Q: The target is a DUF3467 domain-containing protein from Rhodospirillales: MADEQLDEHFVELVSSVSHANGVFRVTLGQQVEAGTTRPVTRLLIPANQLQAVLRGVADGANEIREKLQSQAKDDAKDDGDDGDDKKKTASSRKPAAKK

The starting antibody Fv, numbered sequentially along each chain, is: VH: QVQLPESGPRLVKPSETLSLTCSVSGESIDEYLSDWTWIRQHPGKGLEWIGNIDGNEYKYYSPSLKTRLTISIDTSKNQFYLRLNSATAADTAVYYCARQTRILEPRVLGLHKMDVWGQGTTVTVSS VL: DIVMTQSPLSLPVTPGEPASISCRSSQSELESWFPITYDWYLQKPGQSPQLLIYLVSKRASGVPDRFSGSGSGTYFTLKISRVEAEDVGVYYCMQGSIYSRTFGQGTKVEIK

Here is the predicted structure of the unmutated complex.
Amino acid sequence: MADEQLDEHFVELVSSVSHANGVFRVTLGQQVEAGTTRPVTRLLIPANQLQAVLRGVADGANEIREKLQSQAKDDAKDDGDDGDDKKKTASSRKPAAKK
Amino acid sequence: QVQLPESGPRLVKPSETLSLTCSVSGESIDEYLSDWTWIRQHPGKGLEWIGNIDGNEYKYYSPSLKTRLTISIDTSKNQFYLRLNSATAADTAVYYCARQTRILEPRVLGLHKMDVWGQGTTVTVSS
Amino acid sequence: DIVMTQSPLSLPVTPGEPASISCRSSQSELESWFPITYDWYLQKPGQSPQLLIYLVSKRASGVPDRFSGSGSGTYFTLKISRVEAEDVGVYYCMQGSIYSRTFGQGTKVEIK
Repeated sequence: MADEQLDEHFVELVSSVSHANGVFRVTLGQQVEAGTTRPVTRLLIPANQLQAVLRGVADGANEIREKLQSQAKDDAKDDGDDGDDKKKTASSRKPAAKK
Repeated sequence: QVQLPESGPRLVKPSETLSLTCSVSGESIDEYLSDWTWIRQHPGKGLEWIGNIDGNEYKYYSPSLKTRLTISIDTSKNQFYLRLNSATAADTAVYYCARQTRILEPRVLGLHKMDVWGQGTTVTVSS
Repeated sequence: DIVMTQSPLSLPVTPGEPASISCRSSQSELESWFPITYDWYLQKPGQSPQLLIYLVSKRASGVPDRFSGSGSGTYFTLKISRVEAEDVGVYYCMQGSIYSRTFGQGTKVEIK
């Protein structure tokens, strides 16, 4: 059945894309220094499925983003009872990598 | 040289279906690097994206037109089509077809550029 | 629900002088978890639009190097280092994603 554990790879970016014979080779990697990447794994995607794969990832991510935004609104409504700690501003709720 | 002439009736009566054809030459319409797009321009106004379709019939439509809009493809004729039901005077515009070519940059995989445009065809919706 | 706002809407220029057009994206796309492109198109009088710049700053094939794009976040600029008579027309910025495309309202560039 489907009890087997899948291999998992931590990746941060797409490091290269090539195609030949109707197949895209999408290399996923990590940034190790400014301007330098290390390949981690490679996906082989039939060319006529590339858009469907990319849209599937985007649709899934967007559904999660919308659910998290709805949860944040619900949590903000519920905070009124304990009012003891202040929430940070909206800018501090987001990833602030450049701050 | 890729060319994208648009064709179809210049005059459409209100409530009828606006139907246009884009004929693609110089490239196969099922090329996996390209999507096919409709854009319009109302008189004296700017550009408005209508929707697009790829060779696998995967589609995206502008939300404002989605309920009246059908985009379809016929790979055997190397053509793609626009149908906009229940036309009104607000649909009077120049209609363009365009090619969206996939950007093969790793960090932006999945994005396209509209690098080839048709000459445009004017459609008037009037009694 | 993206709005792309261009400034100025009308830009009279003198040949040989620089020109600059700006474009601002509304806030609803600032939180995108997927890639976005920002493009510039030129529609010369009586012609179809043509691609000038994609991905903020990349020139399309055949576009002269006097055209340059820049920007980040929600604010983007097209610059023409020295305007030529053939550069007249309406310039559009556009935001594109895997789902949709949204054009700005256009900037009409004319020789004065």

A: All structures and binding effects here are computed, not measured.

Q: What does heavy Tyr60Asn/Val108Ile do? Tyr60 rests against target Arg55, while Val108 has no steady contact.

A: Predicted affinity stays about level, so the start remains the running best. Asn60 only grazes Arg55, and Ile108 finds no partner. Heavy Pro106 leaves target Val14, Ser15 and Ser16, while heavy Leu109 picks up Val14.

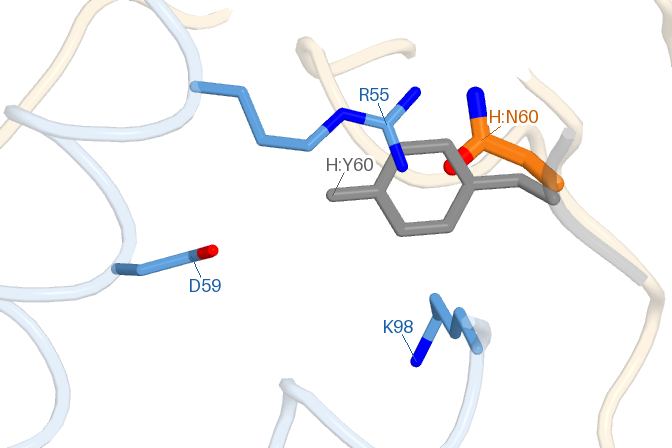
Heavy Tyr60Asn near target Arg55 and Asp59, with the old side chain gray, the new one orange and target residues blue. Here and below, any dashes link polar atoms that lie close in one sampled model; the text counts only contacts that most of the models share.

Q: And replacing that tyrosine alone, with heavy Tyr60Val?

A: It is predicted to be harmless, without gain. Valine hardly reaches target Arg55, suggesting that the ring's contact is dispensable here.

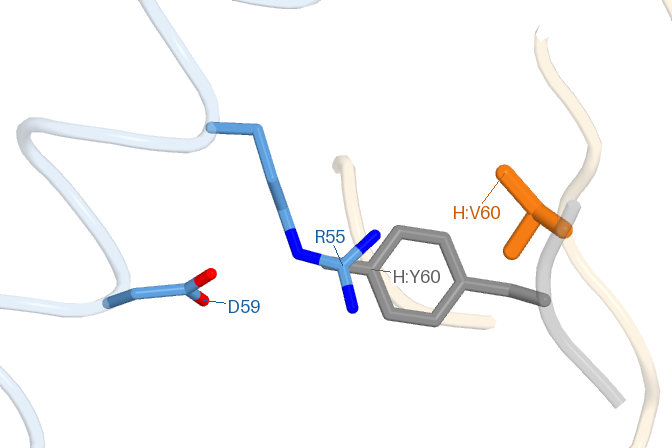
Heavy Tyr60Val beside target Arg55 and Asp59.

Q: Heavy Tyr32 hydrogen-bonds to target His19 and lies against it, Phe24 and Ala47. How does Tyr32Trp fare?

A: The modelled interaction is about as strong. The pose shifts, and tryptophan touches the same residues without the hydrogen bond, so either aromatic ring seems to serve.

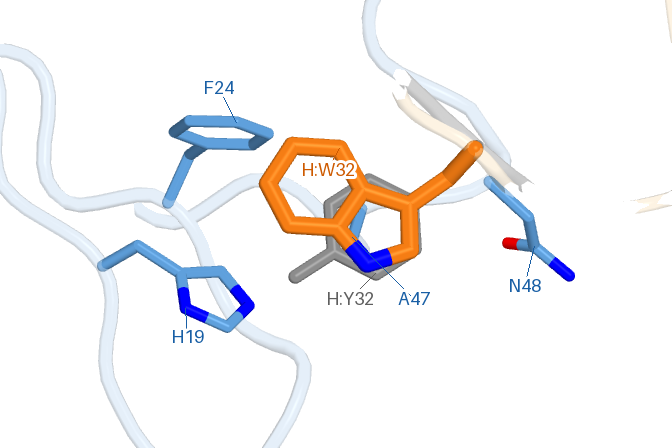
Heavy Tyr32Trp with target His19, Phe24 and Ala47, the old binder laid onto the new pose.

Q: Heavy Leu109, in CDR-H3, sits among target Val17, Val26, Leu50 and Leu54. What about Leu109Gly?

A: Predicted affinity falls, and the mutant cannot be placed reliably. Removing the side chain probably leaves this hydrophobic patch between strands and helix unfilled.

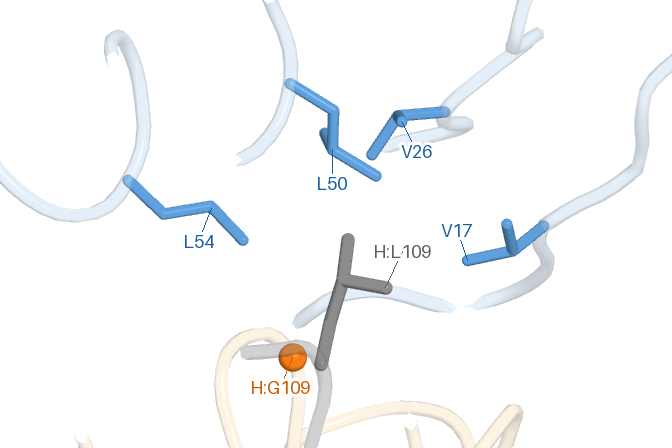
Heavy Leu109Gly laid onto the earlier pose, with target Val17, Val26, Leu50 and Leu54.

Q: Heavy Asp35 forms a salt bridge with target Arg55, and heavy Leu104 touches target Phe24. What happens with Asp35Gln/Leu104Ala?

A: The mutant roughly ties by the score. Both contacts vanish, the pose moves, and Gln35 just brushes target Gln51. Heavy Arg102 gives up its hydrogen bond to Gln51 and settles against Phe24, perhaps standing in for the leucine.

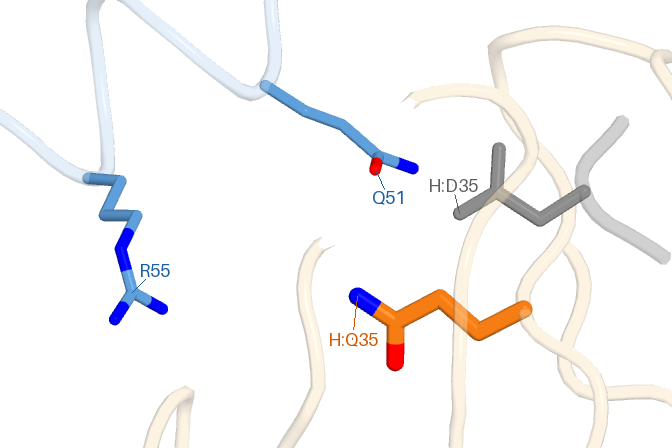
Heavy Asp35Gln near target Gln51 and Arg55.

Q: What of heavy Asp54Leu/Asn56Gln, in CDR-H2? Asp54 skims target Gln51, and Asn56 hydrogen-bonds to the backbone of target Asn48.

A: The pair is predicted to diminish binding. No trustworthy pose emerges, so contacts cannot explain it. Leucine may suit these polar surroundings poorly, but neither edit is isolated.

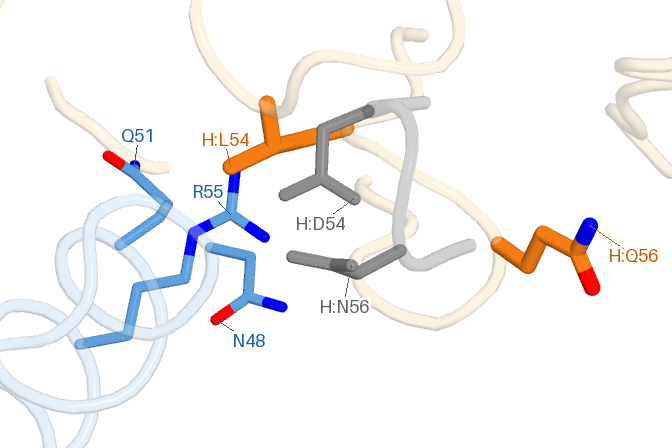
Heavy Asp54Leu/Asn56Gln laid onto the earlier pose, with target Asn48, Gln51 and Arg55.

Q: How does heavy Leu109Ser do, replacing the leucine in the target's hydrophobic patch?

A: The modelled interaction gets weaker, again without a dependable pose. Serine is probably too small and polar to cover that surface.

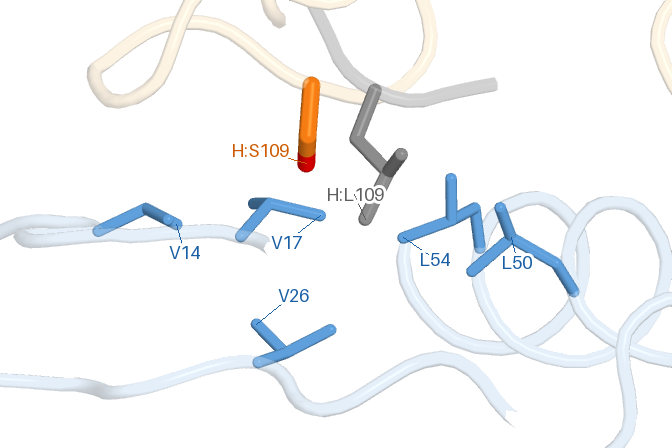
Heavy Leu109Ser amid target Val17, Val26, Leu50 and Leu54.

Q: Heavy Asp35Glu lengthens the acid paired with target Arg55. What follows?

A: Predicted affinity hardly moves. Glutamate keeps the salt bridge and adds a hydrogen bond to target Gln51, so either acid apparently fits.

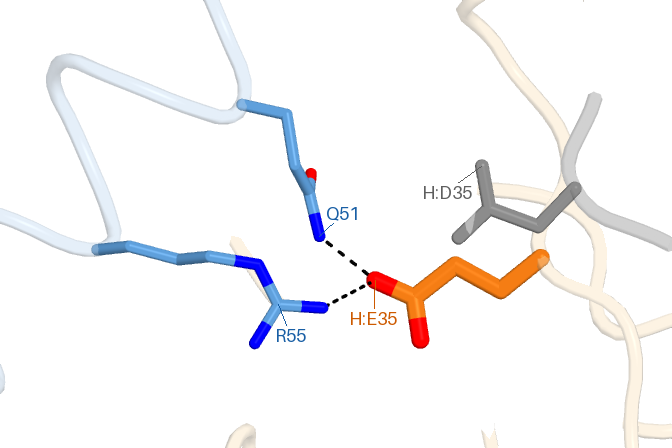
Heavy Asp35Glu with target Gln51 and Arg55.

Q: And heavy Asn56Tyr, where asparagine bonds to the backbone of target Asn48?

A: It is predicted to be harmless, and the start is still the running best. Tyrosine leans on Asn48, possibly making up for the lost hydrogen bond.

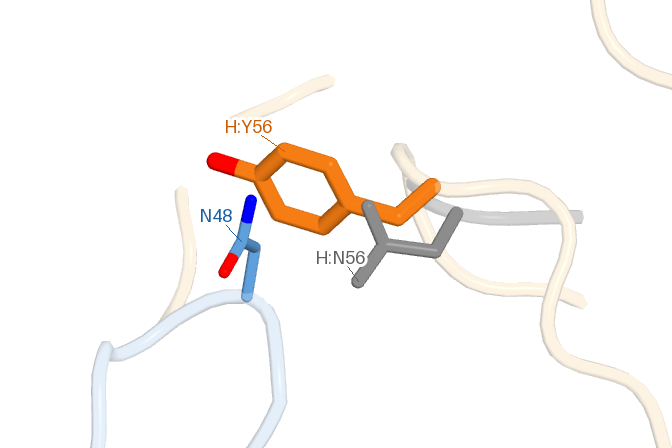
Heavy Asn56Tyr next to target Asn48.

Q: Heavy Tyr58, in CDR-H2, lies against target Arg55. What does Tyr58Glu do?

A: It is predicted to boost binding and joins the running best. The pose shifts and glutamate forms a salt bridge with Arg55. In this setting, an opposite charge seems to suit the arginine better than a ring.

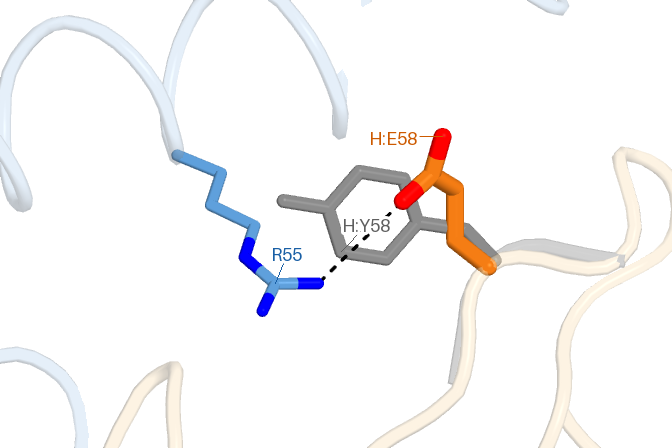
Heavy Tyr58Glu with target Arg55, the old binder laid onto the new pose.

Q: Heavy Arg102, in CDR-H3, touches target Leu50 and hydrogen-bonds to target Gln51. What about Arg102Met?

A: Predicted affinity rises sharply, and the edit is carried forward. Methionine nestles against target Leu50, Gln51 and Leu54, where a flexible nonpolar chain probably fits better than a charge. The pose also adjusts: heavy Leu33 meets target Phe24, heavy Tyr32 trades target His19 for Asn48 and Gln51, and heavy Asn56 releases Asn48.

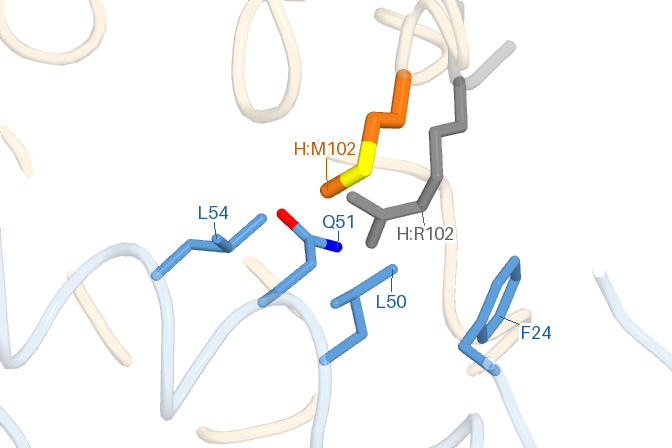
Heavy Arg102Met among target Phe24, Leu50, Gln51 and Leu54.

Q: Heavy Leu109 now touches target Val17, Val26 and Leu54. How does Leu109Phe compare?

A: It is inferior by the score, although phenylalanine keeps those contacts and adds target Leu50. Taken with glycine and serine, this suggests that the patch favors leucine's size and shape as well as its nonpolar character.

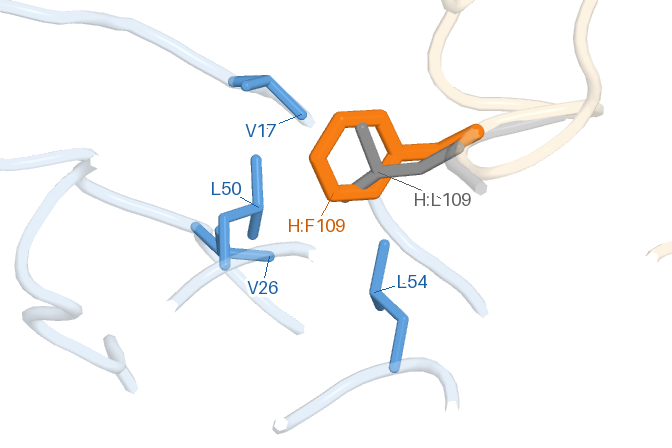
Heavy Leu109Phe with target Val17, Val26, Leu50 and Leu54.

Q: What does heavy Leu104Asn do, where leucine rests on target Phe24?

A: It is predicted to be harmful. Asparagine makes no lasting contact, and heavy Met102 loses target Leu54. Phe24 probably needs nonpolar cover; the earlier Ala104 mutant may have coped because heavy Arg102, since replaced, moved onto the ring.

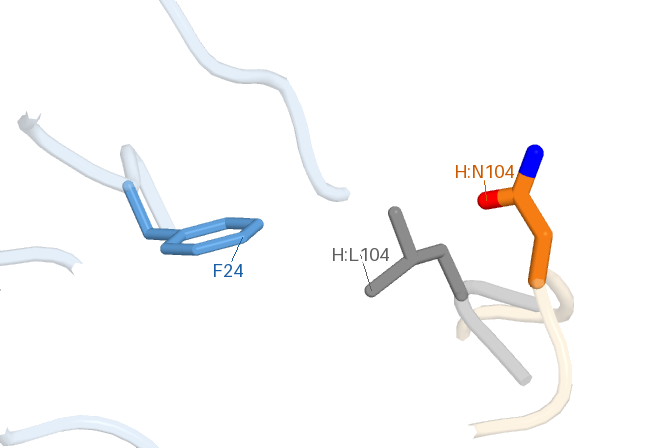
Heavy Leu104Asn beside target Phe24.

Q: And heavy Ser34Ile/light Tyr99His? Ser34 grazes target Gln51. Tyr99 touches target Ala58, Asp59 and Asn62, hydrogen-bonding to the Ala58 and Asp59 backbone and the Asp59 side chain.

A: The modelled interaction gets stronger, and both edits enter the running best. The backbone of Ile34 hydrogen-bonds to Gln51, while His99 keeps Ala58, Asn62 and the bond to the Asp59 side chain. Heavy Asp54 gains a bond to Gln51 as heavy Tyr32 loses one, and heavy Leu33 takes over target Leu50 from heavy Met102. CDR-H1 may be better seated, but neither edit can be credited alone.

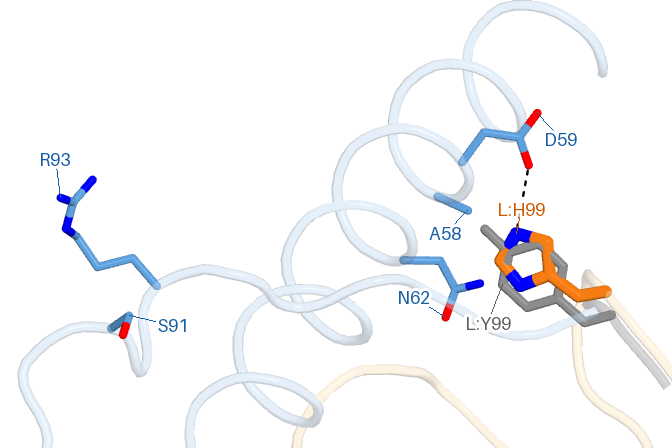
Light Tyr99His near target Ala58, Asp59 and Asn62.

Q: Heavy Glu58 now sits near the like charge of target Asp59, and light Glu31 has no steady partner. What comes of heavy Glu58Tyr/light Glu31Asp?

A: The mutant is about equal by the score, so neither edit is kept. Tyr58 touches target Arg55 and Asp59 and hydrogen-bonds to the latter, while Asp31 stays unengaged. Glutamate's earlier advantage may have faded as the pose changed.

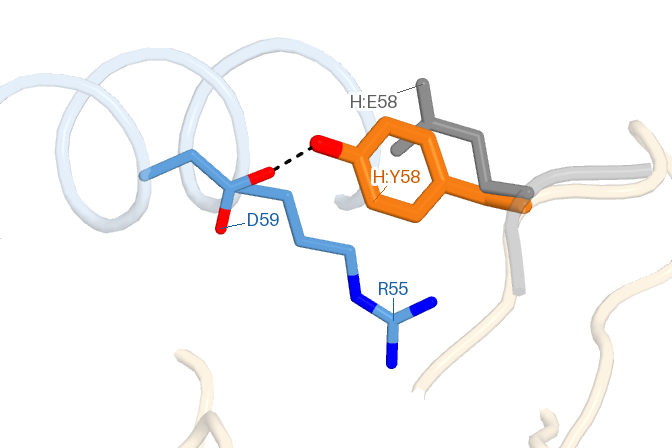
Heavy Glu58Tyr with target Arg55 and Asp59.

Q: What about heavy Leu109Val/light Trp33Leu? Leu109 meets target Val17, Val26 and Leu54, and Trp33, in CDR-L1, spans target Ala61, Ile64, Arg65 and Leu68.

A: Predicted affinity falls steeply. In a shifted pose, Val109 loses Val26, and light Leu33 loses Ile64 and Leu68. Both smaller side chains probably leave hydrophobic surface uncovered, though their shares cannot be separated.

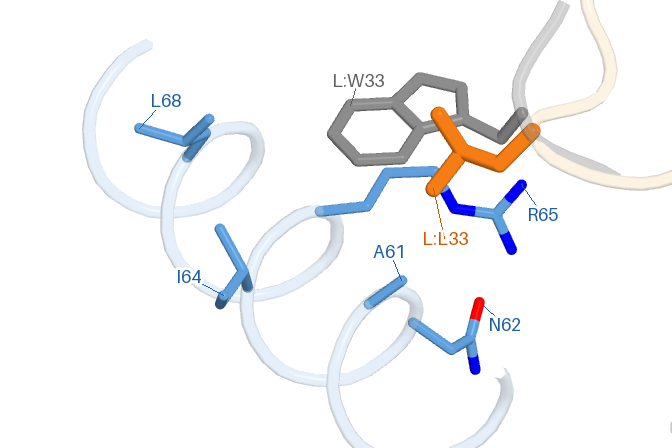
Light Trp33Leu along target Ala61, Ile64, Arg65 and Leu68.

Q: Heavy Asp35 pairs with target Arg55, and heavy Pro106 lies along the target strand from Val14 to Val17. How does Asp35Gly/Pro106Gln fare?

A: The pair is predicted to diminish binding. The pose moves, the salt bridge disappears, and Gln106 keeps Val14 to Ser16 but misses Val17. Looser loops may contribute, since an earlier mutant lost that bridge at no evident cost, but either edit could be responsible.

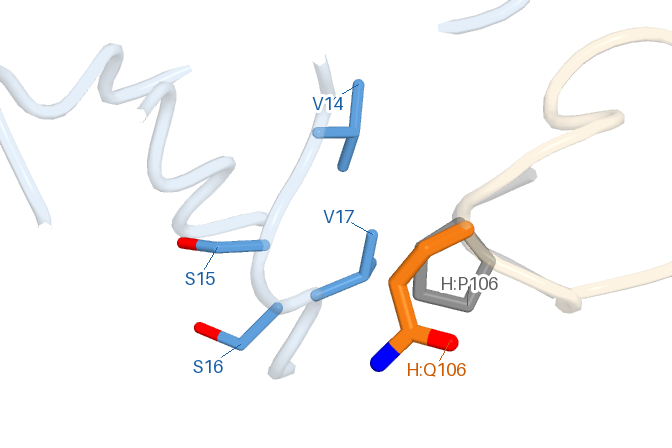
Heavy Pro106Gln beside target Val14, Ser15, Ser16 and Val17.

Q: Which design is best overall?

A: The one carrying heavy Ser34Ile/Tyr58Glu/Arg102Met and light Tyr99His. It is far superior to the start by the score, with moderate confidence in its predicted interface: VH: QVQLPESGPRLVKPSETLSLTCSVSGESIDEYLIDWTWIRQHPGKGLEWIGNIDGNEEKYYSPSLKTRLTISIDTSKNQFYLRLNSATAADTAVYYCARQTMILEPRVLGLHKMDVWGQGTTVTVSS VL: DIVMTQSPLSLPVTPGEPASISCRSSQSELESWFPITYDWYLQKPGQSPQLLIYLVSKRASGVPDRFSGSGSGTYFTLKISRVEAEDVGVYYCMQGSIHSRTFGQGTKVEIK

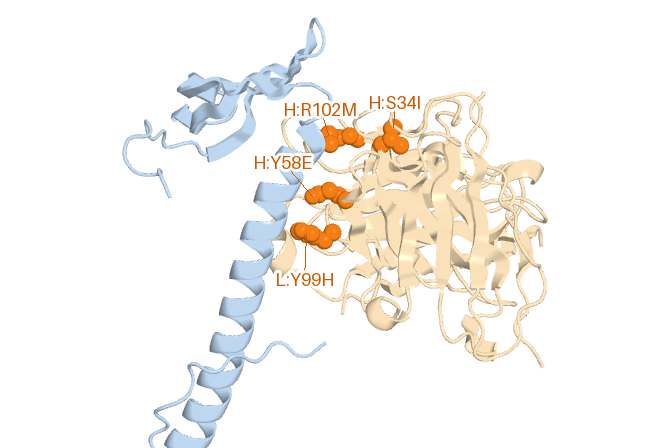
The final complex, with the target pale blue, the binder pale orange and side chains that differ from the start as orange spheres.

Q: What does this target want from a binder?

A: The predictions favor well-fitted nonpolar side chains from CDR-H3: leucine at heavy 109 against target Val17, Val26 and Leu54, methionine at heavy 102 against target Gln51 and Leu54, and leucine at heavy 104 on target Phe24. Paired edits suggest, less firmly, tryptophan at light 33 along the helix, proline at heavy 106 along the strand, and heavy Ile34 together with light His99.

Around target Arg55, the favored design has acids at heavy 35 and 54, while the benefit of heavy Glu58 seems to depend on the pose. Heavy 32 and 60 appear tolerant. The predictions argue against tiny, polar or aromatic replacements at heavy 109, arginine at heavy 102, asparagine at heavy 104, and especially shrinking heavy 109 and light 33 together.